# Minibinder edits against an Aneurinibacillus homing endonuclease associated repeat-containing protein

Target sequence: MKYITRAAFSIRIPKLLWDSVESYCLKKNKQKSAISKLTPSLVFEETGRKLLKLRPHLPLKPNRRVTRPNTKAEYEKEFEFYRTSLYVNIELVEALLQLYNEIAQEQFSQEVGEVEMSTTLPCTVFFYFCKENNLKYGQRFFDDVYFEKKYTYPDEEILMAIYRLEQKLGKSITRTEWEKYRREINAPSLQTVIRRYGSFSRAKELARLSVEKKKEI

Starting binder: MLRRLFERLRRAAAEILGLPPASIAEAEIFYSRGTWRLVFSSDDGYDPVPLLVFTLRSKRRPSFRSPRELLRRAEEFLERALEAAERRARRRRR

Folding the sequences together gives this model.
Amino acid sequence: MKYITRAAFSIRIPKLLWDSVESYCLKKNKQKSAISKLTPSLVFEETGRKLLKLRPHLPLKPNRRVTRPNTKAEYEKEFEFYRTSLYVNIELVEALLQLYNEIAQEQFSQEVGEVEMSTTLPCTVFFYFCKENNLKYGQRFFDDVYFEKKYTYPDEEILMAIYRLEQKLGKSITRTEWEKYRREINAPSLQTVIRRYGSFSRAKELARLSVEKKKEI
Amino acid sequence: MLRRLFERLRRAAAEILGLPPASIAEAEIFYSRGTWRLVFSSDDGYDPVPLLVFTLRSKRRPSFRSPRELLRRAEEFLERALEAAERRARRRRR
Repeated sequence: MKYITRAAFSIRIPKLLWDSVESYCLKKNKQKSAISKLTPSLVFEETGRKLLKLRPHLPLKPNRRVTRPNTKAEYEKEFEFYRTSLYVNIELVEALLQLYNEIAQEQFSQEVGEVEMSTTLPCTVFFYFCKENNLKYGQRFFDDVYFEKKYTYPDEEILMAIYRLEQKLGKSITRTEWEKYRREINAPSLQTVIRRYGSFSRAKELARLSVEKKKEI
Repeated sequence: MLRRLFERLRRAAAEILGLPPASIAEAEIFYSRGTWRLVFSSDDGYDPVPLLVFTLRSKRRPSFRSPRELLRRAEEFLERALEAAERRARRRRR
């Protein structure tokens, strides 16, 4: 016997992302009989199952929640959110949240925490779908808000910046020294470093270990 | 756990309907807007036919932020549906 467990999940995602998925469904439905109607809920389920099977490398959001931009939504339609419901399998949603957590642990060396079905998960699934099908997805929203690319430094850049500043000063640097010189070397704020690594002392330790590992190669 | 509950419900539903368990091809549990539904269908093809429906209105909405809570609530609903179905099946045997 086939058995299915579904719920109507309330979601809130960028309108540009939703419109692209919905337009894709409408276009496909015009090309087929009315017997097999594609919906965004079916796109979510099919794409979600692909993600579980293929486990592609996904650029994940650095934090658990998508913060709605507290800015001029009327000036930037790319940041407009749309509220709707997805009728989707509950067990699939649970599996996708678990996959997200596993990848985030690998990518960020710490648990990202539970990601909610309201925004982050549907954004991830529909983003992957749109990328795979060469559809528009609101790239500015994903670059600036979802992935926070303009505010995200690679570990190598931060750790190397710490190492290089210590070499320049000939000593272990203090928090005050980091804040004093970081702008000259185009490096992130002390708070960013502490948030990323837990403490400035830990960041310095990781910087030293990272350089030592490269010398051995 | 959901699998075991569905299989027990399949047998009880078949007994209520006077059908072989194999005649029940699909079971779907669905939650929306405070209502749980369980639908058994007789279809091994394209066009499922509803045979038996259990409905429960929930006074409290489960958290959609926790699919685990939704699944736990679904199990609770299936357990209640199973109790009702088994009582109904026993009456039919009398």

All structures and binding effects described here were predicted by computer, and none was measured.

## The strand pairing and its neighboring helices

The first mutant combined Glu7 to Leu with Tyr31 to Leu, and it badly underperformed the starting design in silico. Glu7, in the binder's first helix, had only grazed target Met1, while Tyr31, in its first strand, had made backbone hydrogen bonds with target Arg6 and Ala8. The mutant could not be placed reliably on the target, and neither edit could be blamed individually.

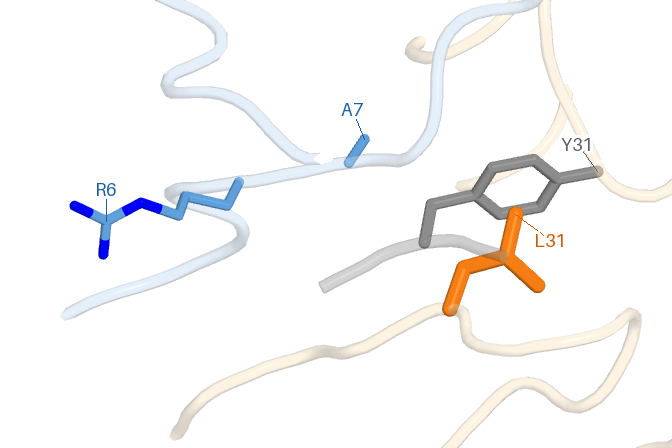
Tyr31 to Leu beside target Arg6 and Ala7, with the old side chain in gray, the new one in orange and target residues in blue. Only one of the repeated predictions is pictured each time, with dashes for its possible hydrogen bonds; the discussion ignores those that don't recur across predictions.

Ile29 to Pro, together with Leu71 to Tyr, was expected to hurt binding severely. Ile29 had hydrogen-bonded through its backbone to target Ile4 and Arg6 and rested against Thr5. Proline, which lacks an amide hydrogen, merely touched Ile4. In the second helix, Leu71 had lain against target Thr5, Ile90 and Glu91, whereas tyrosine met Ile90 and hydrogen-bonded to Glu94. The binder shifted, losing contacts with target Met1 and Lys2. Broken strand pairing was a plausible cause, though the tyrosine may have contributed.

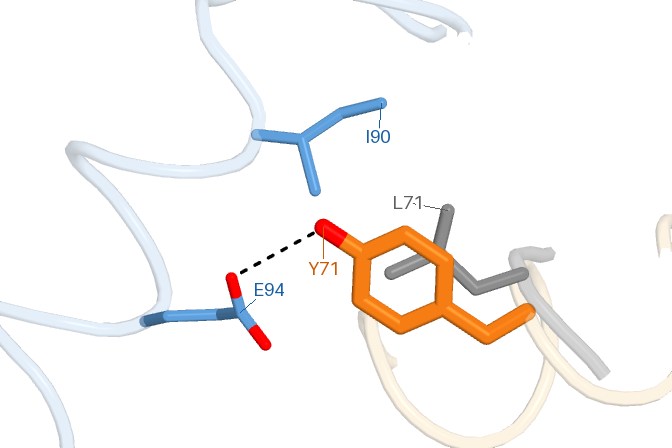
Leu71 to Tyr near target Ile90 and Glu94, with the old binder laid onto the new pose.

With Ile29 to Phe alone, the design underperformed by a wide margin in silico, and no dependable complex emerged. Phenylalanine can make the same backbone bonds as isoleucine, so the side chain probably mattered too. A compact, branched group that favors strands may have fitted beside target Thr5 better than a ring.

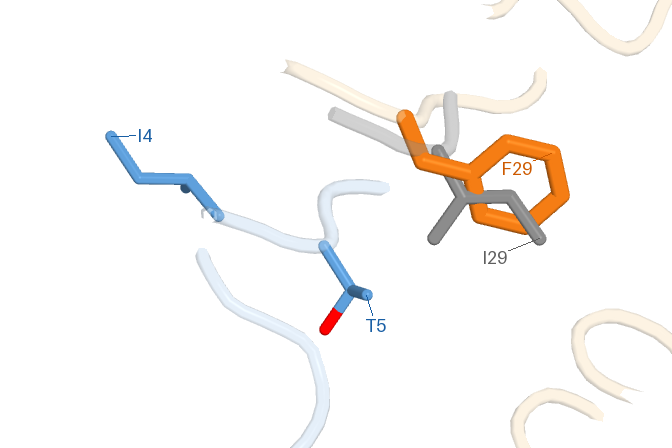
Ile29 to Phe with target Ile4 and Thr5.

A large loss was also expected from Glu26 to Asp. This strand glutamate had formed a salt bridge with target Lys2 and leaned on Ile4, but aspartate hardly reached Lys2. The binder moved, gaining contacts with target Ala7, Ala8 and Ser10 while giving up others along Met1 to Tyr3. Since the charge was unchanged, shorter reach or aspartate's poor strand propensity may have been responsible.

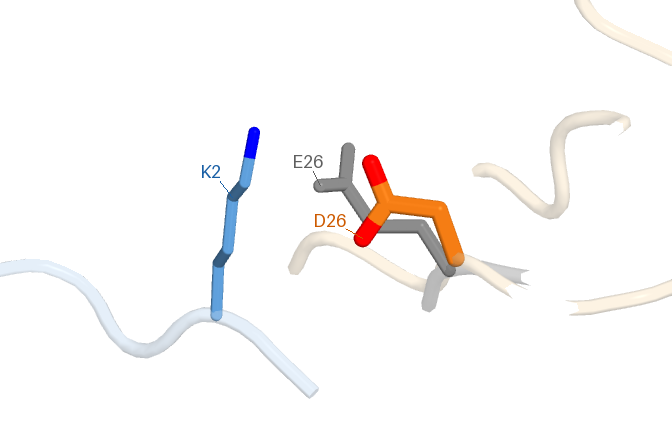
Glu26 to Asp near target Lys2, with the old binder superimposed on the new pose.

Tyr31 to Leu, now by itself, fell far short of the running best in silico, which was still the starting design. The backbone bonds to target Arg6 and Ala8 gave way to an uncertain binding mode. Those bonds do not require tyrosine, so the contacts left the result unexplained.

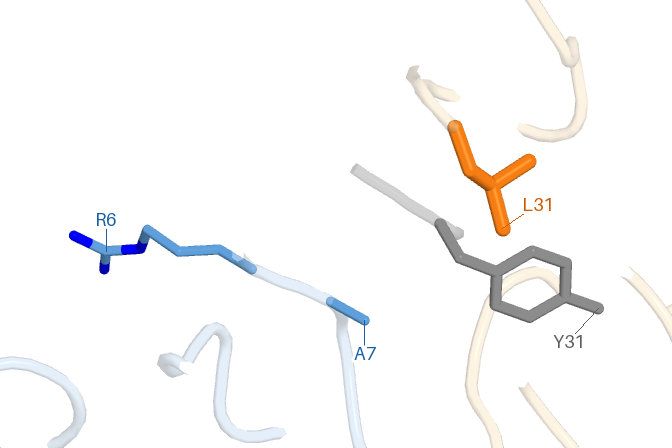
Tyr31 to Leu next to target Arg6 and Ala7.

The mutant carrying only Glu7 to Ala was expected to hurt binding greatly. Its position on the target was unresolved, a larger effect than the glutamate's faint contact with target Met1 would suggest. The polar side chain may have helped orient the first helix.

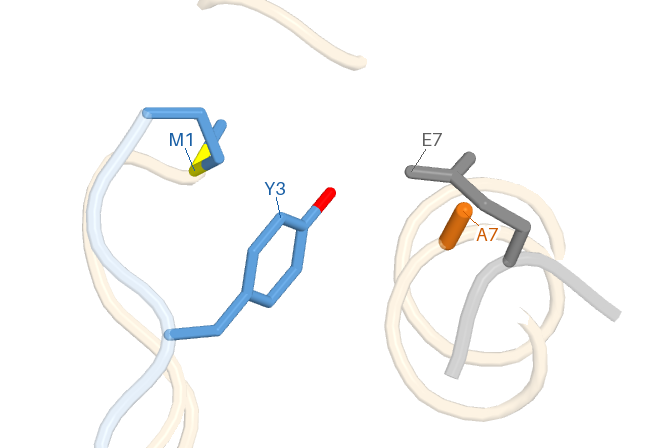
Glu7 to Ala with target Met1 and Tyr3.

Tyr31 to Met underperformed heavily in silico. As with leucine, no trustworthy complex replaced the pairing with target Arg6 and Ala8. Neither a branched nor a flexible hydrophobic chain had substituted for tyrosine, suggesting that its ring or hydroxyl supported this end of the strand.

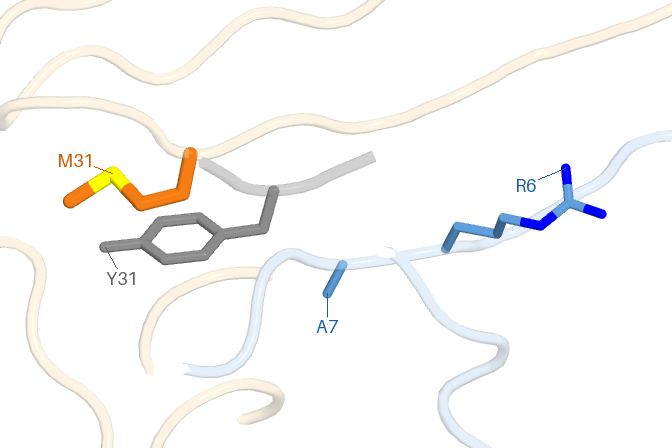
Tyr31 to Met beside target Arg6 and Ala7.

## Loops away from the contact surface

Asp47 to Gly outperformed the starting design in silico and became the running best. Neither residue at this binder loop position kept in contact with the target. Elsewhere, the salt bridge from binder Glu26 to target Lys2 disappeared, as did the hydrogen bond from binder Glu28 to target Tyr87, so the contacts did not account for the gain. Glycine may have relieved strain in the loop.

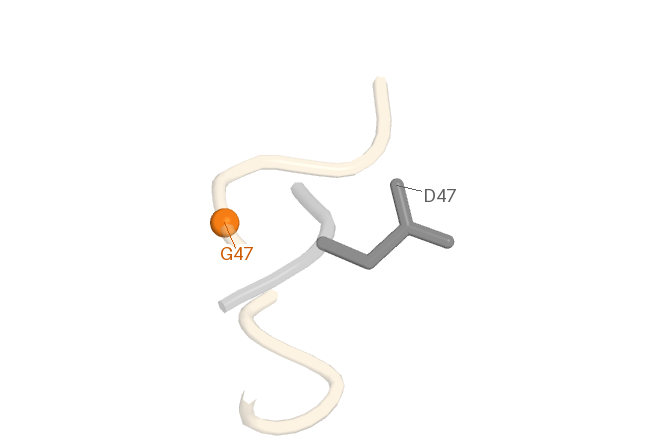
Asp47 to Gly, with no target residue close enough to be drawn.

On that Gly47 background, Pro21 to Leu was expected to make little difference, and it was not kept. This loop position had no lasting target contact before or after, although binder Ala27 traded target Met1 for Tyr3.

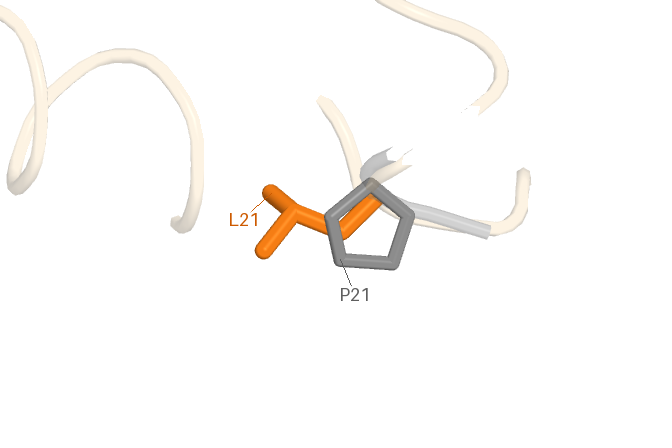
Pro21 to Leu, with no target residue near enough to show.

## The strand's core and the helix-to-helix patch

Ile29 to Asp was expected to hurt badly relative to the running best. In place of isoleucine's pairing with target Ile4 and Arg6, there was no credible binding arrangement. Aspartate is a poor strand former and costly to shield from water, which fitted the idea that this site needed a compact hydrophobic residue.

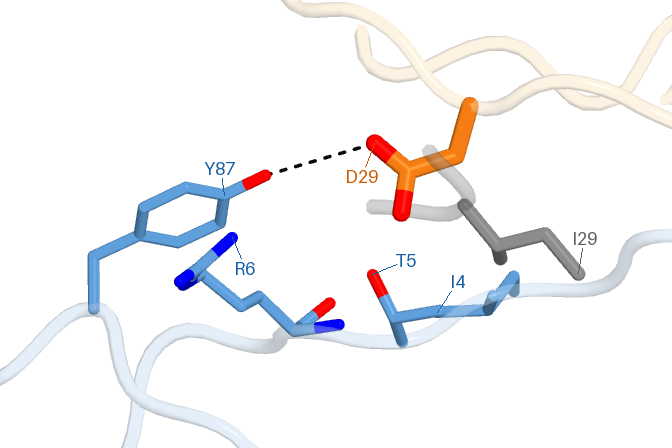
Ile29 to Asp among target Ile4, Thr5, Arg6 and Tyr87.

A mutant joining Pro67 to Thr and Leu70 to Ile greatly underperformed in silico. In the binder's second helix, Pro67 had nestled against target Val93, Glu94 and Leu97, and Leu70 against Phe9 and Ile90. The mutant had no well-defined placement. Both new residues branch close to the backbone, which could have disturbed the helix or its fit to this largely hydrophobic patch, but their effects were not separated.

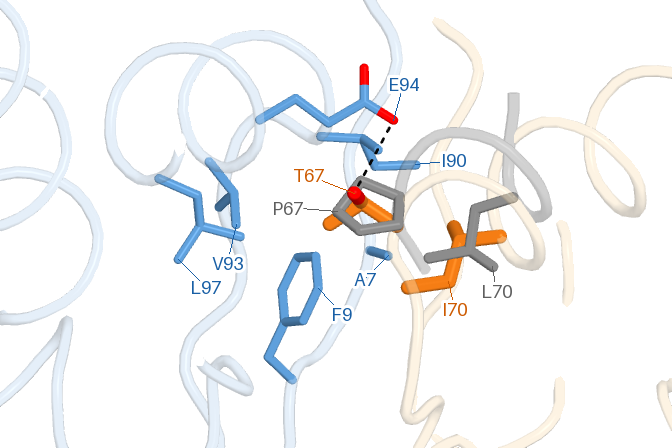
Pro67 to Thr and Leu70 to Ile facing target Ala7, Phe9, Ile90, Val93, Glu94 and Leu97.

Pro67 to Phe was likewise expected to do serious harm to binding, and the complex could not be modelled with confidence. Hydrophobicity alone was apparently insufficient opposite target Val93 and Leu97. Proline's small, rigid ring may have both fitted the space and shaped the start of the helix.

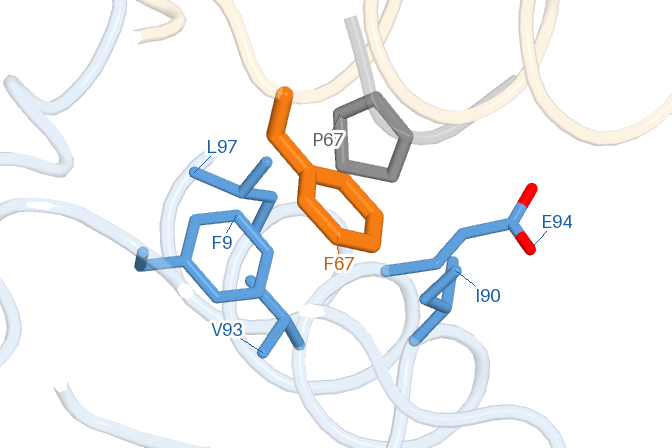
Pro67 to Phe with target Phe9, Ile90, Val93, Glu94 and Leu97.

Combining Ala27 to Pro with Phe30 to Tyr gave a mutant that trailed the running best by far in silico. Binder Ala27 had touched target Met1 and made backbone bonds with Lys2 and Ile4, while proline only brushed Lys2. Phe30 had covered target Arg6, Ala7 and Tyr87, but tyrosine just skimmed Ile4. The binder slid to a new position, where its Ser63 met target Ala8 and Ser10. Proline's interruption of the pairing seemed the likelier cause, although neither edit was tested alone.

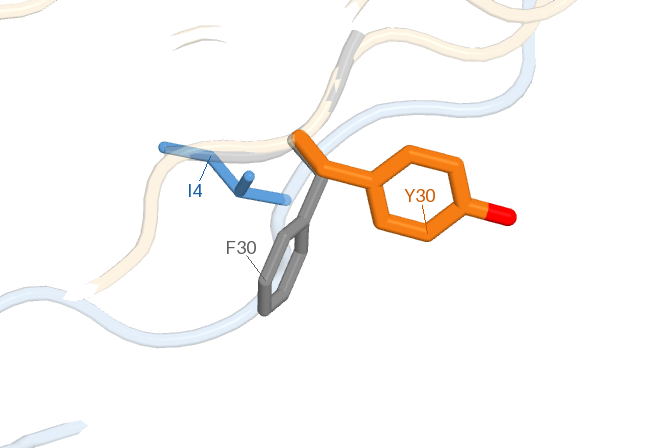
Phe30 to Tyr near target Ile4, with the old binder overlaid on the new pose.

## The binder's helices and the strand's side chains

Arg10 to Ala plus Leu71 to Val was expected to hurt substantially, leaving the binder without a convincing position. Arg10 had lain along target Met1, and Leu71 against Ile90 and Glu91. Each edit shortened a contacting side chain, so lost reach from either helix could have been the cause.

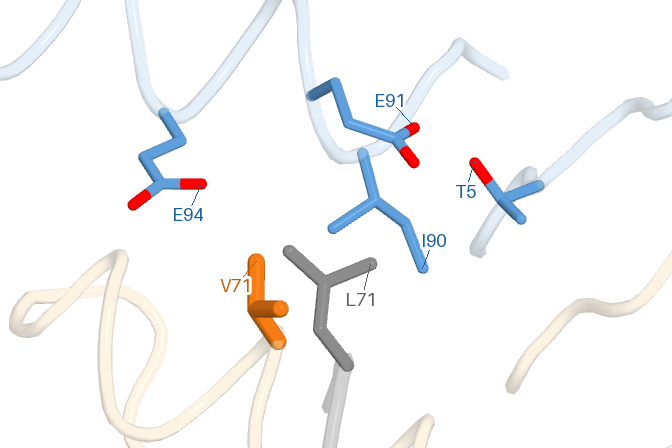
Leu71 to Val with target Thr5, Ile90, Glu91 and Glu94.

Leu2 to Arg with Phe30 to Gly outperformed the running best in silico, and both edits were carried forward alongside Gly47. Leu2, in the first helix, had made no consistent target contact, whereas arginine formed a salt bridge with target Glu91. Glycine kept only a light touch on target Arg6 and Tyr87, where the phenylalanine ring had sat, and binder Glu28 regained its hydrogen bond to Tyr87. The new charge pair, the freed space or both may have helped.

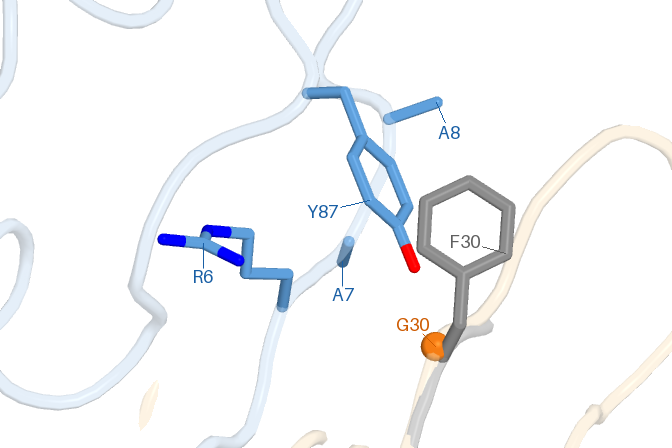
Phe30 to Gly beside target Arg6, Ala7, Ala8 and Tyr87.

Met1 to Gly together with Arg3 to Glu performed about level with the running best in silico and was not adopted. The binder's first residue stayed clear of the target in both forms. Arg3 had rested on target Tyr3, and glutamate lost that contact, which suggested it was dispensable in this background.

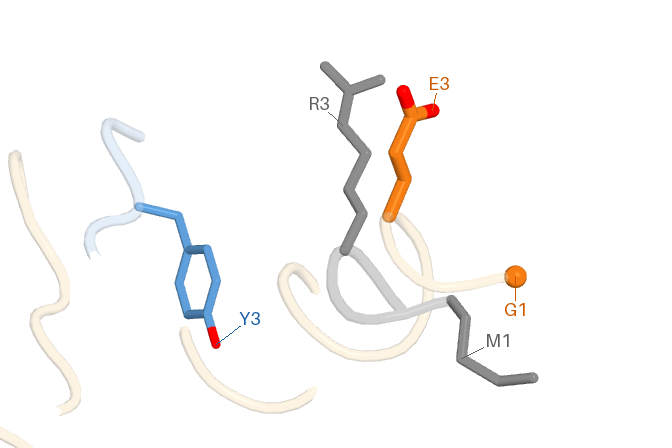
Arg3 to Glu and Met1 to Gly, with target Tyr3.

## The whole complex

The best design overall carried Leu2 to Arg, Phe30 to Gly and Asp47 to Gly. It far outperformed the start in silico, with a confidently modelled interface.

Final binder: MRRRLFERLRRAAAEILGLPPASIAEAEIGYSRGTWRLVFSSDDGYGPVPLLVFTLRSKRRPSFRSPRELLRRAEEFLERALEAAERRARRRRR

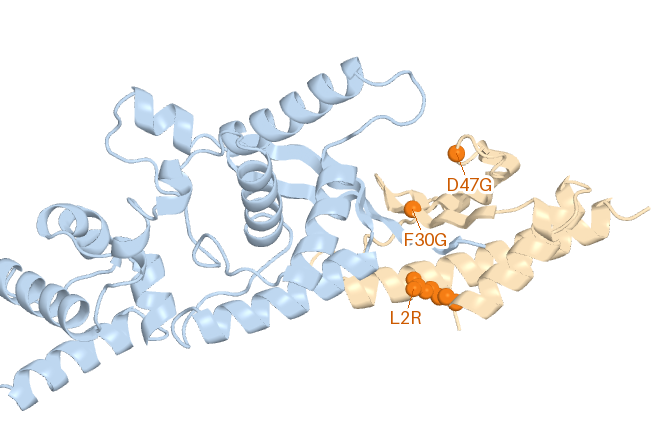
The final complex, with the target in pale blue, the binder in pale orange and the side chains that differ from the start as orange spheres.

## What the target wants from a binder

The predictions favored a strand that paired with target residues Lys2 to Ala8 through the backbones of binder Ala25, Ala27, Ile29 and Tyr31. They preferred compact, hydrophobic isoleucine at 29, tyrosine at 31 and the longer glutamate at 26. Binder Glu28 supplied a salt bridge to target Arg6 and a hydrogen bond to Tyr87, while position 30 needed no ring, at least alongside Arg2.

Against target Phe9, Ile90 and Leu97, the favored design kept a hydrophobic surface of binder Phe64, Pro67, Leu70 and Leu71. Binder Arg2 and Arg68 met the neighboring target acids, Glu91 and Glu94 respectively. In the first helix, Phe6 and Arg10 covered target Met1, and Glu7 hydrogen-bonded to Tyr3 in the final model. Away from the interface, glycine was preferred to aspartate at 47.

The predictions argued against Asp at binder position 26, Phe or Asp at 29, Leu or Met at 31, Ala at 7 and Phe at 67. Prolines in the pairing strand, shorter side chains at 10 and 71, and Thr67 with Ile70 also looked unfavorable, though that evidence came only from combined edits.